Side-chain requirements for a minibinder against a Synechococcus sulfotransferase family protein

A helix rich in alanine is an awkward surface to grip, because its methyl groups offer little area to bury and cannot form hydrogen bonds. The site considered here, on a sulfotransferase family protein from an unclassified Synechococcus, combines such a helix with an adjoining loop. A binder must cover this mostly nonpolar patch while accommodating the lysines and amides around it.

The target sequence, possibly one domain of the protein, is: MVSFEAFTAEITRGKHDHLLPEHTFVQCLPKMGSTALSASLNNAIHEFEMDSAPQLAAQRNQPGFTSARWQWLHHRRLTLKGKTDVCTSLFLLTADLPTTELEARGFRRLFLNRSLRPWLQSIANWSFQHRQNPLRDTWQRSYQQFVSTSDPSLADTMPPSLTTLKEMVRFWIPIWLTYQHWIATAHLATAPSSNQHQTVLIIDHHSIPKVANKSQFSSQFKREFDRLIPAMPTLSGNPAKDNAFHQAVRAKLLNDKSTL

The starting design, an 83-residue minibinder, is: DDIEFYLLIAFLSLRFVLEVYKKNPKVSKEMKEGYREVFQDAYKVLKEAKEEGIDTEKAKEVRKLLKKLAKKLGFEDEFPPFD

The binder's first helix lays Phe5, Leu8, Ile9, Leu12 and Phe16 along the target helix, from Lys252 back to Pro239, while its Tyr6 meets the target loop at Ala231 and Pro233. On the binder's second helix, Gly34 and Glu37 hydrogen-bond to target Asn238, and Glu37 and Asp41 form salt bridges with target Lys241. Throughout, residues numbered above 83 are the target's, and all others are the binder's.

All structures are computed, and each change in binding reflects how a structure prediction model rates the interface, with nothing measured. Each variant is compared with the parent sequence, meaning the best design up to that point.

1. With D2S and L12R, predicted affinity is far lower. Asp2 only grazes Pro230 in the parent, whereas Leu12 lies against Ala244, Gln247 and Ala248. The variant cannot be placed reliably on the target. A charged group over two alanine methyls is a plausible cause, although the swaps are not tested separately.

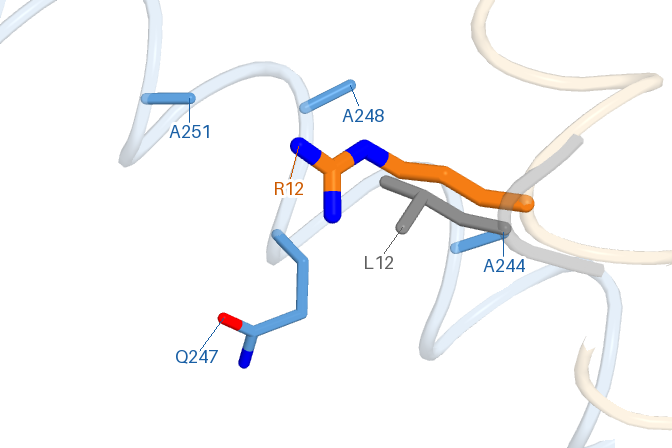
L12R beside target Ala244, Gln247, Ala248 and Ala251, with the old side chain gray, the new one orange and target residues blue. Throughout, dashed lines are the polar contacts of just the one model drawn; the text follows the consensus of the predictions, so the two can differ.

2. The pair Y6D and L12Q is computed to be strongly unfavorable, and the binding mode is again uncertain. Aspartate lacks the ring and reach with which Tyr6 covers Pro233 and hydrogen-bonds to the Ala231 backbone. Glutamine brings a polar amide to the alanines under Leu12, so either swap could be costly.

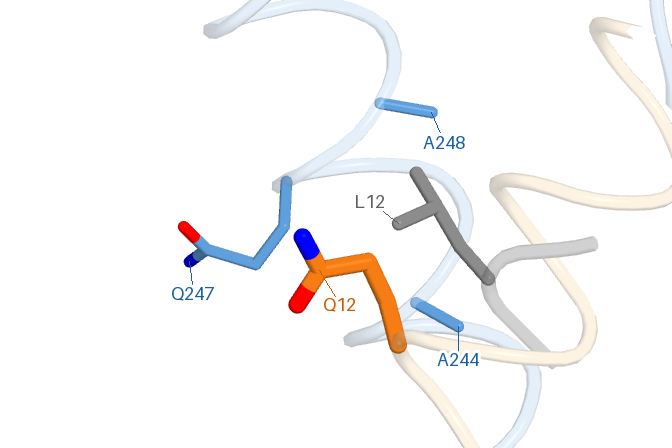
L12Q with target Ala244, Gln247 and Ala248.

3. For L12F with V17A, predicted binding is much weaker. The parent's Leu12 covers Ala244, Gln247 and Ala248, and Val17 merely brushes Ala240. Both replacements are nonpolar, yet no dependable arrangement of the complex emerges, and the contacts do not explain why.

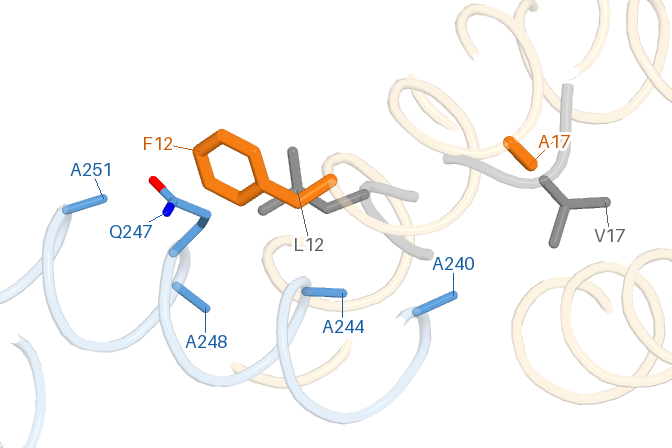
L12F and V17A near target Ala240, Ala244, Gln247, Ala248 and Ala251.

4. Combining L12S with G34N is predicted to be deleterious. Ser12 still reaches Ala244 but gives up Gln247 and Ala248. Asn34 keeps the backbone hydrogen bond to Asn238 and adds packing against that residue. The loss therefore seems likelier to come from position 12, where serine is too short to span the patch.

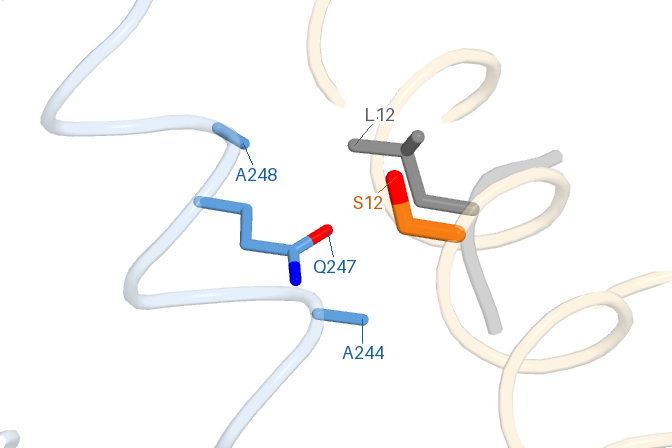
L12S with target Ala244, Gln247 and Ala248.

5. When L12V accompanies S13W, predicted affinity decreases sharply, and the binder's position is unresolved. Valine shortens the side chain facing Ala244, Gln247 and Ala248. Ser13 lightly touches Ala240, Lys241 and Ala244, and an indole in its place may crowd the two helices apart.

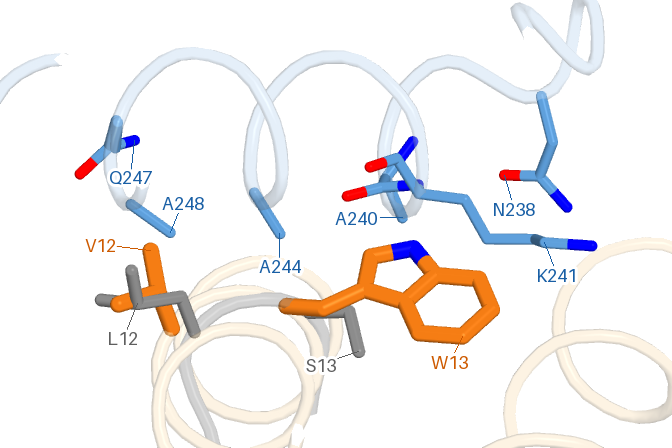
S13W and L12V laid onto the earlier design's pose, near target Asn238, Ala240, Lys241, Ala244, Gln247 and Ala248.

6. F5H and L8E together give far weaker predicted binding, with no trustworthy placement. In the parent, Phe5 nestles among Phe245, Ala248, Val249 and Lys252, and Leu8 rests on Ala248. Burying an imidazole and a carboxylate here would probably mean stripping their water without supplying good polar partners.

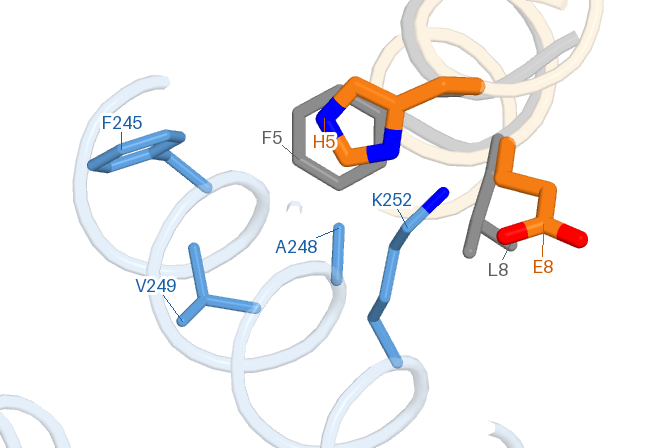
F5H and L8E laid onto the earlier design's pose, near target Phe245, Ala248, Val249 and Lys252.

7. Predicted affinity is much lower with Y6E and V27L, and the model cannot settle on a complex. Val27 lies in a binder loop and has no consistent target contact, which directs suspicion to the loss of Tyr6 from Ala231 and Pro233. As with aspartate in variant 2, an acid appears a poor substitute for a ring against proline.

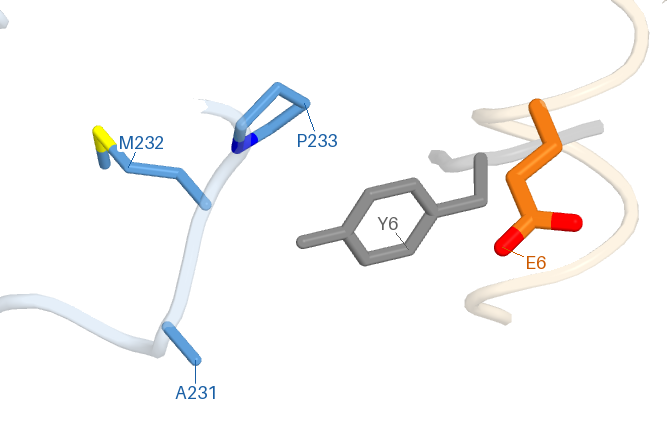
Y6E beside target Ala231, Met232 and Pro233.

8. Introducing F5E and S13P is predicted to be severely deleterious, leaving the docking uncertain. Glutamate puts a charge where Phe5 meets Phe245 and Val249. Proline replaces the lightly contacting Ser13 in mid-helix, where it removes a backbone hydrogen-bond donor and may kink the main binding element.

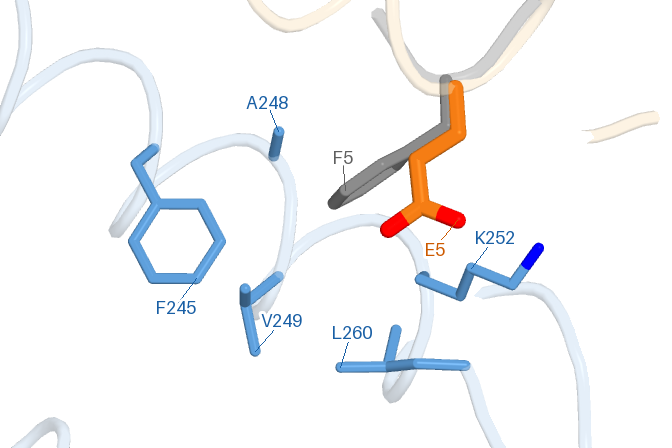
F5E laid onto the earlier design's pose, near target Phe245, Ala248, Val249, Lys252 and Leu260.

9. With L12Y and F16Y, predicted affinity is higher. The partners are unchanged: Tyr12 lies on Ala244, Gln247 and Ala248, and Tyr16 on Pro239, Ala240 and Asn243. Elsewhere, Phe5 gains contact with Leu260 and Ile9 loses Ala248. Tyrosine may suit a surface of methyls edged by amides, although no new hydrogen bond appears and the contacts do not clearly explain the gain. This variant becomes the parent sequence.

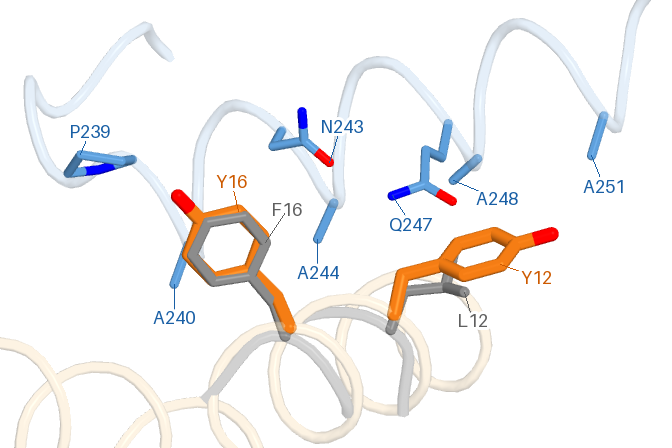
L12Y and F16Y along target Pro239, Ala240, Asn243, Ala244, Gln247, Ala248 and Ala251.

10. Adding S13A and G34Q is computed to be favorable. Ala13, like the serine before it, only skims Ala240 and Ala244. Gln34 retains the backbone hydrogen bond to Asn238 and also leans against that residue, while Phe5 loses Leu260. The added packing could help, as could the greater helix propensity of both new residues, but neither swap can be credited alone. Both pass into the parent sequence.

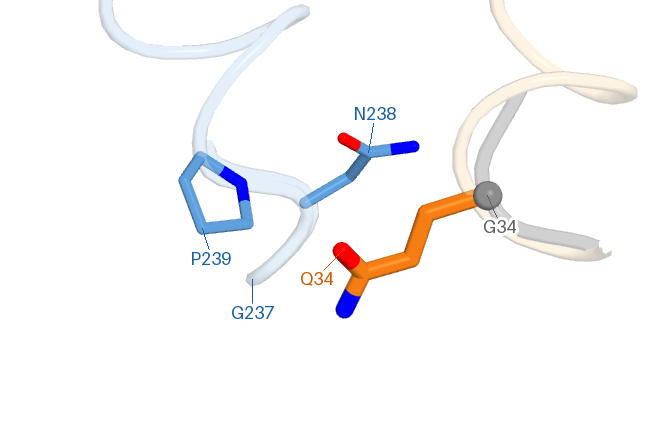
G34Q beside target Gly237, Asn238 and Pro239.

11. Predicted binding is much weaker for Q34Y with V38Y. Tyr34 loses both interactions with Asn238 and only grazes Ala240. Tyr38, replacing a valine with faint contacts, hydrogen-bonds to Asn238 and presses against Ala240 and Lys241, and Ile9 regains Ala248. However, Glu37 loses its bond to Asn238, and Tyr16 leaves Pro239 and Asn243. The two rings seem to make room for themselves at the expense of established contacts.

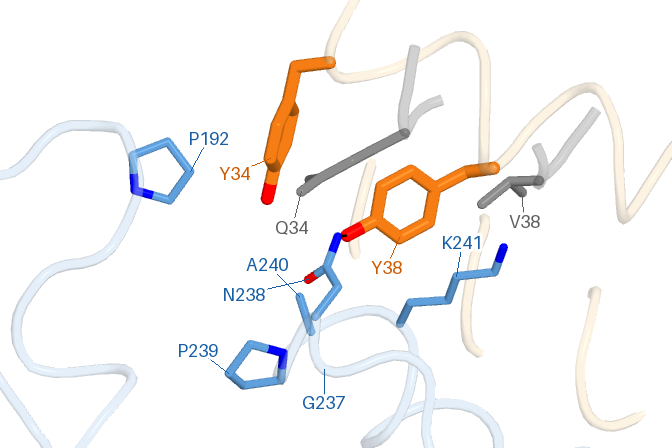
V38Y and Q34Y near target Pro192, Gly237, Asn238, Pro239, Ala240 and Lys241.

12. Y12F and Y16V bring a large decrease in predicted affinity. Phe12 keeps all the partners of Tyr12, whereas Val16 holds only Ala240 and no longer reaches Pro239 or Asn243. This points to the missing ring at position 16, although phenylalanine at position 12, also present in variant 3, may contribute.

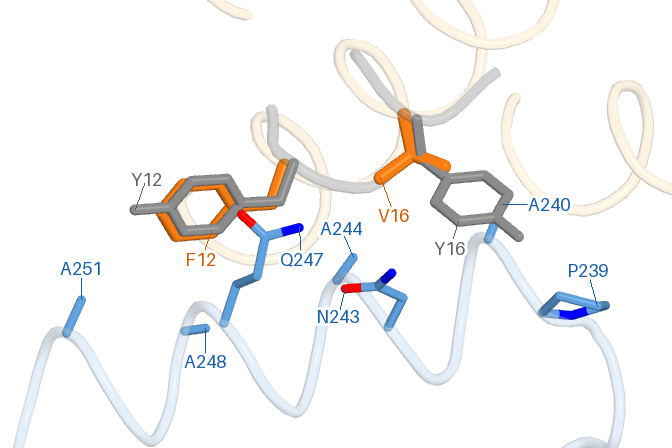
Y12F and Y16V along target Pro239, Ala240, Asn243, Ala244, Gln247, Ala248 and Ala251.

13. For L8I with Y12E, predicted affinity is lower. Ile8 meets Ala248 as leucine does, but Glu12 retains only Ala244, releasing Gln247 and Ala248. The pattern resembles that of Ser12 and suggests that a polar side chain covers this patch poorly even when it is longer.

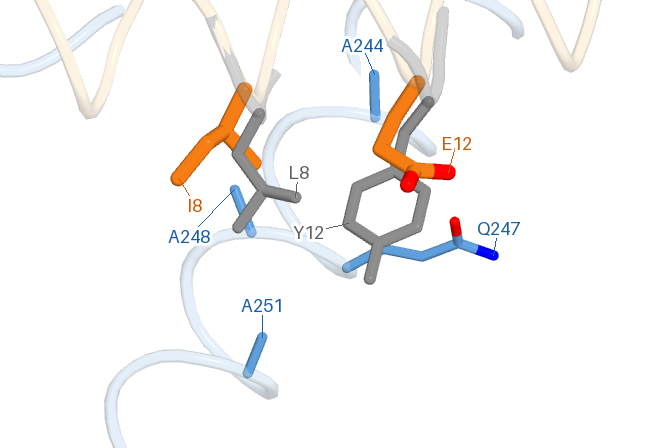
Y12E and L8I with target Ala244, Gln247, Ala248 and Ala251.

14. The combination of I9M and Y16F is predicted to be neutral, and the parent sequence is retained. Met9 keeps Pro233 and Phe245 while losing Ala244, and Phe16 preserves the contacts with Pro239, Ala240 and Asn243. Unless the swaps offset each other, the hydroxyl at position 16 is dispensable, hinting that Tyr12 supplies the gain in variant 9.

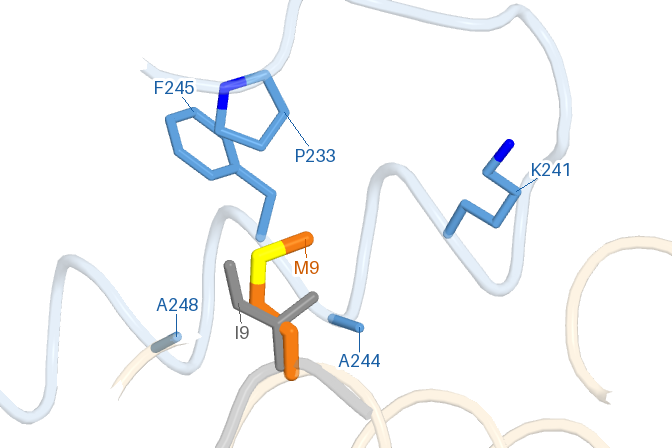
I9M among target Pro233, Lys241, Ala244, Phe245 and Ala248.

15. Y12L with A13T is computed to be highly unfavorable, and no reliable bound structure results. Leucine covers Ala244, Gln247 and Ala248 in the starting design, so its return seems an incomplete explanation. Threonine branches close to the backbone, and may fit poorly beside Ala240 and Ala244 or weaken the binder helix.

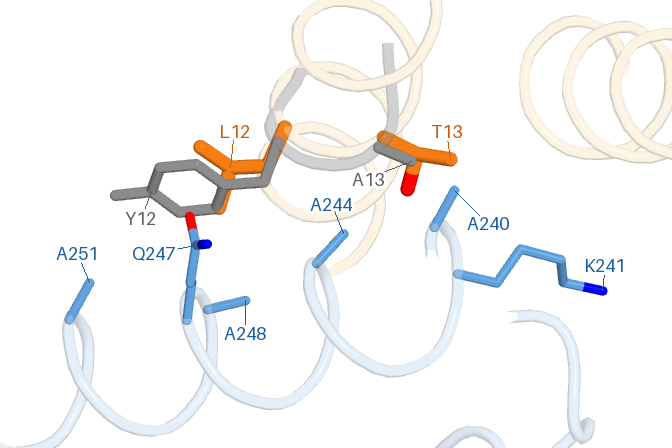
Y12L and A13T near target Ala240, Lys241, Ala244, Gln247, Ala248 and Ala251.

16. With L8Y and Y12N, predicted affinity decreases. Tyr8 keeps Ala248 and extends to Ala251. Asn12 touches Ala244 and hydrogen-bonds to its backbone, but abandons Gln247 and Ala248. The new contacts apparently do not make up for the surface that Tyr12 covers.

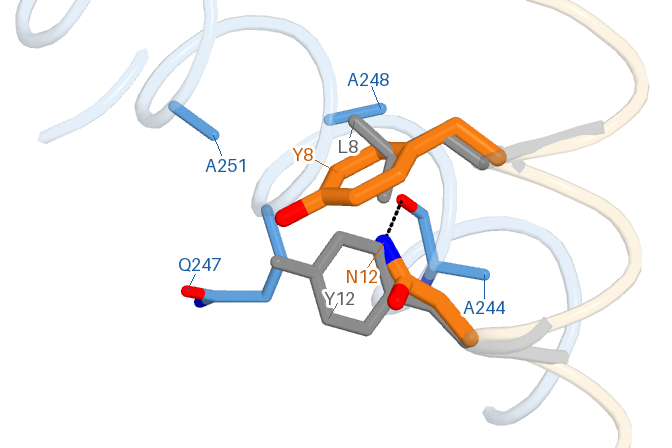
Y12N and L8Y with target Ala244, Gln247, Ala248 and Ala251.

The best design overall is variant 10, which carries L12Y, S13A, F16Y and G34Q. Its interface is modelled with confidence, and its predicted binding is far stronger than that of the starting design.

Its sequence is: DDIEFYLLIAFYALRYVLEVYKKNPKVSKEMKEQYREVFQDAYKVLKEAKEEGIDTEKAKEVRKLLKKLAKKLGFEDEFPPFD

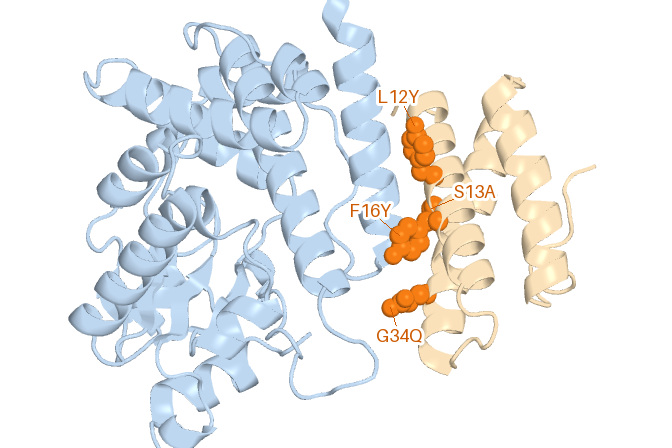
The final complex, with the target pale blue, the binder pale orange and the side chains that differ from the start as orange spheres.

Although every inference here rests on paired swaps, the predictions consistently favor a broad, largely nonpolar face along the target helix. Binder position 12 does best with tyrosine spanning Ala244, Gln247 and Ala248; leucine is workable, but every variant with a short, charged or amide side chain there fares worse, as do both with phenylalanine. Position 16 appears to need an aromatic ring, tyrosine or phenylalanine, across Pro239, Ala240 and Asn243. Phe5, Leu8 and a hydrophobic residue at position 9 cover the region around Phe245 and Ala248, and Tyr6 covers Pro233, although its hydrogen bond to Ala231 is absent from the final model.

Around the target loop, the predictions favor polar partners: Gln34 and Glu37 at Asn238, with Glu37 and Asp41 paired to Lys241. Position 13 seems best kept as small as alanine or serine. The changes they disfavor are acids at positions 5, 6, 8 and 12, bulk, branching or proline at position 13, and paired aromatic rings at positions 34 and 38.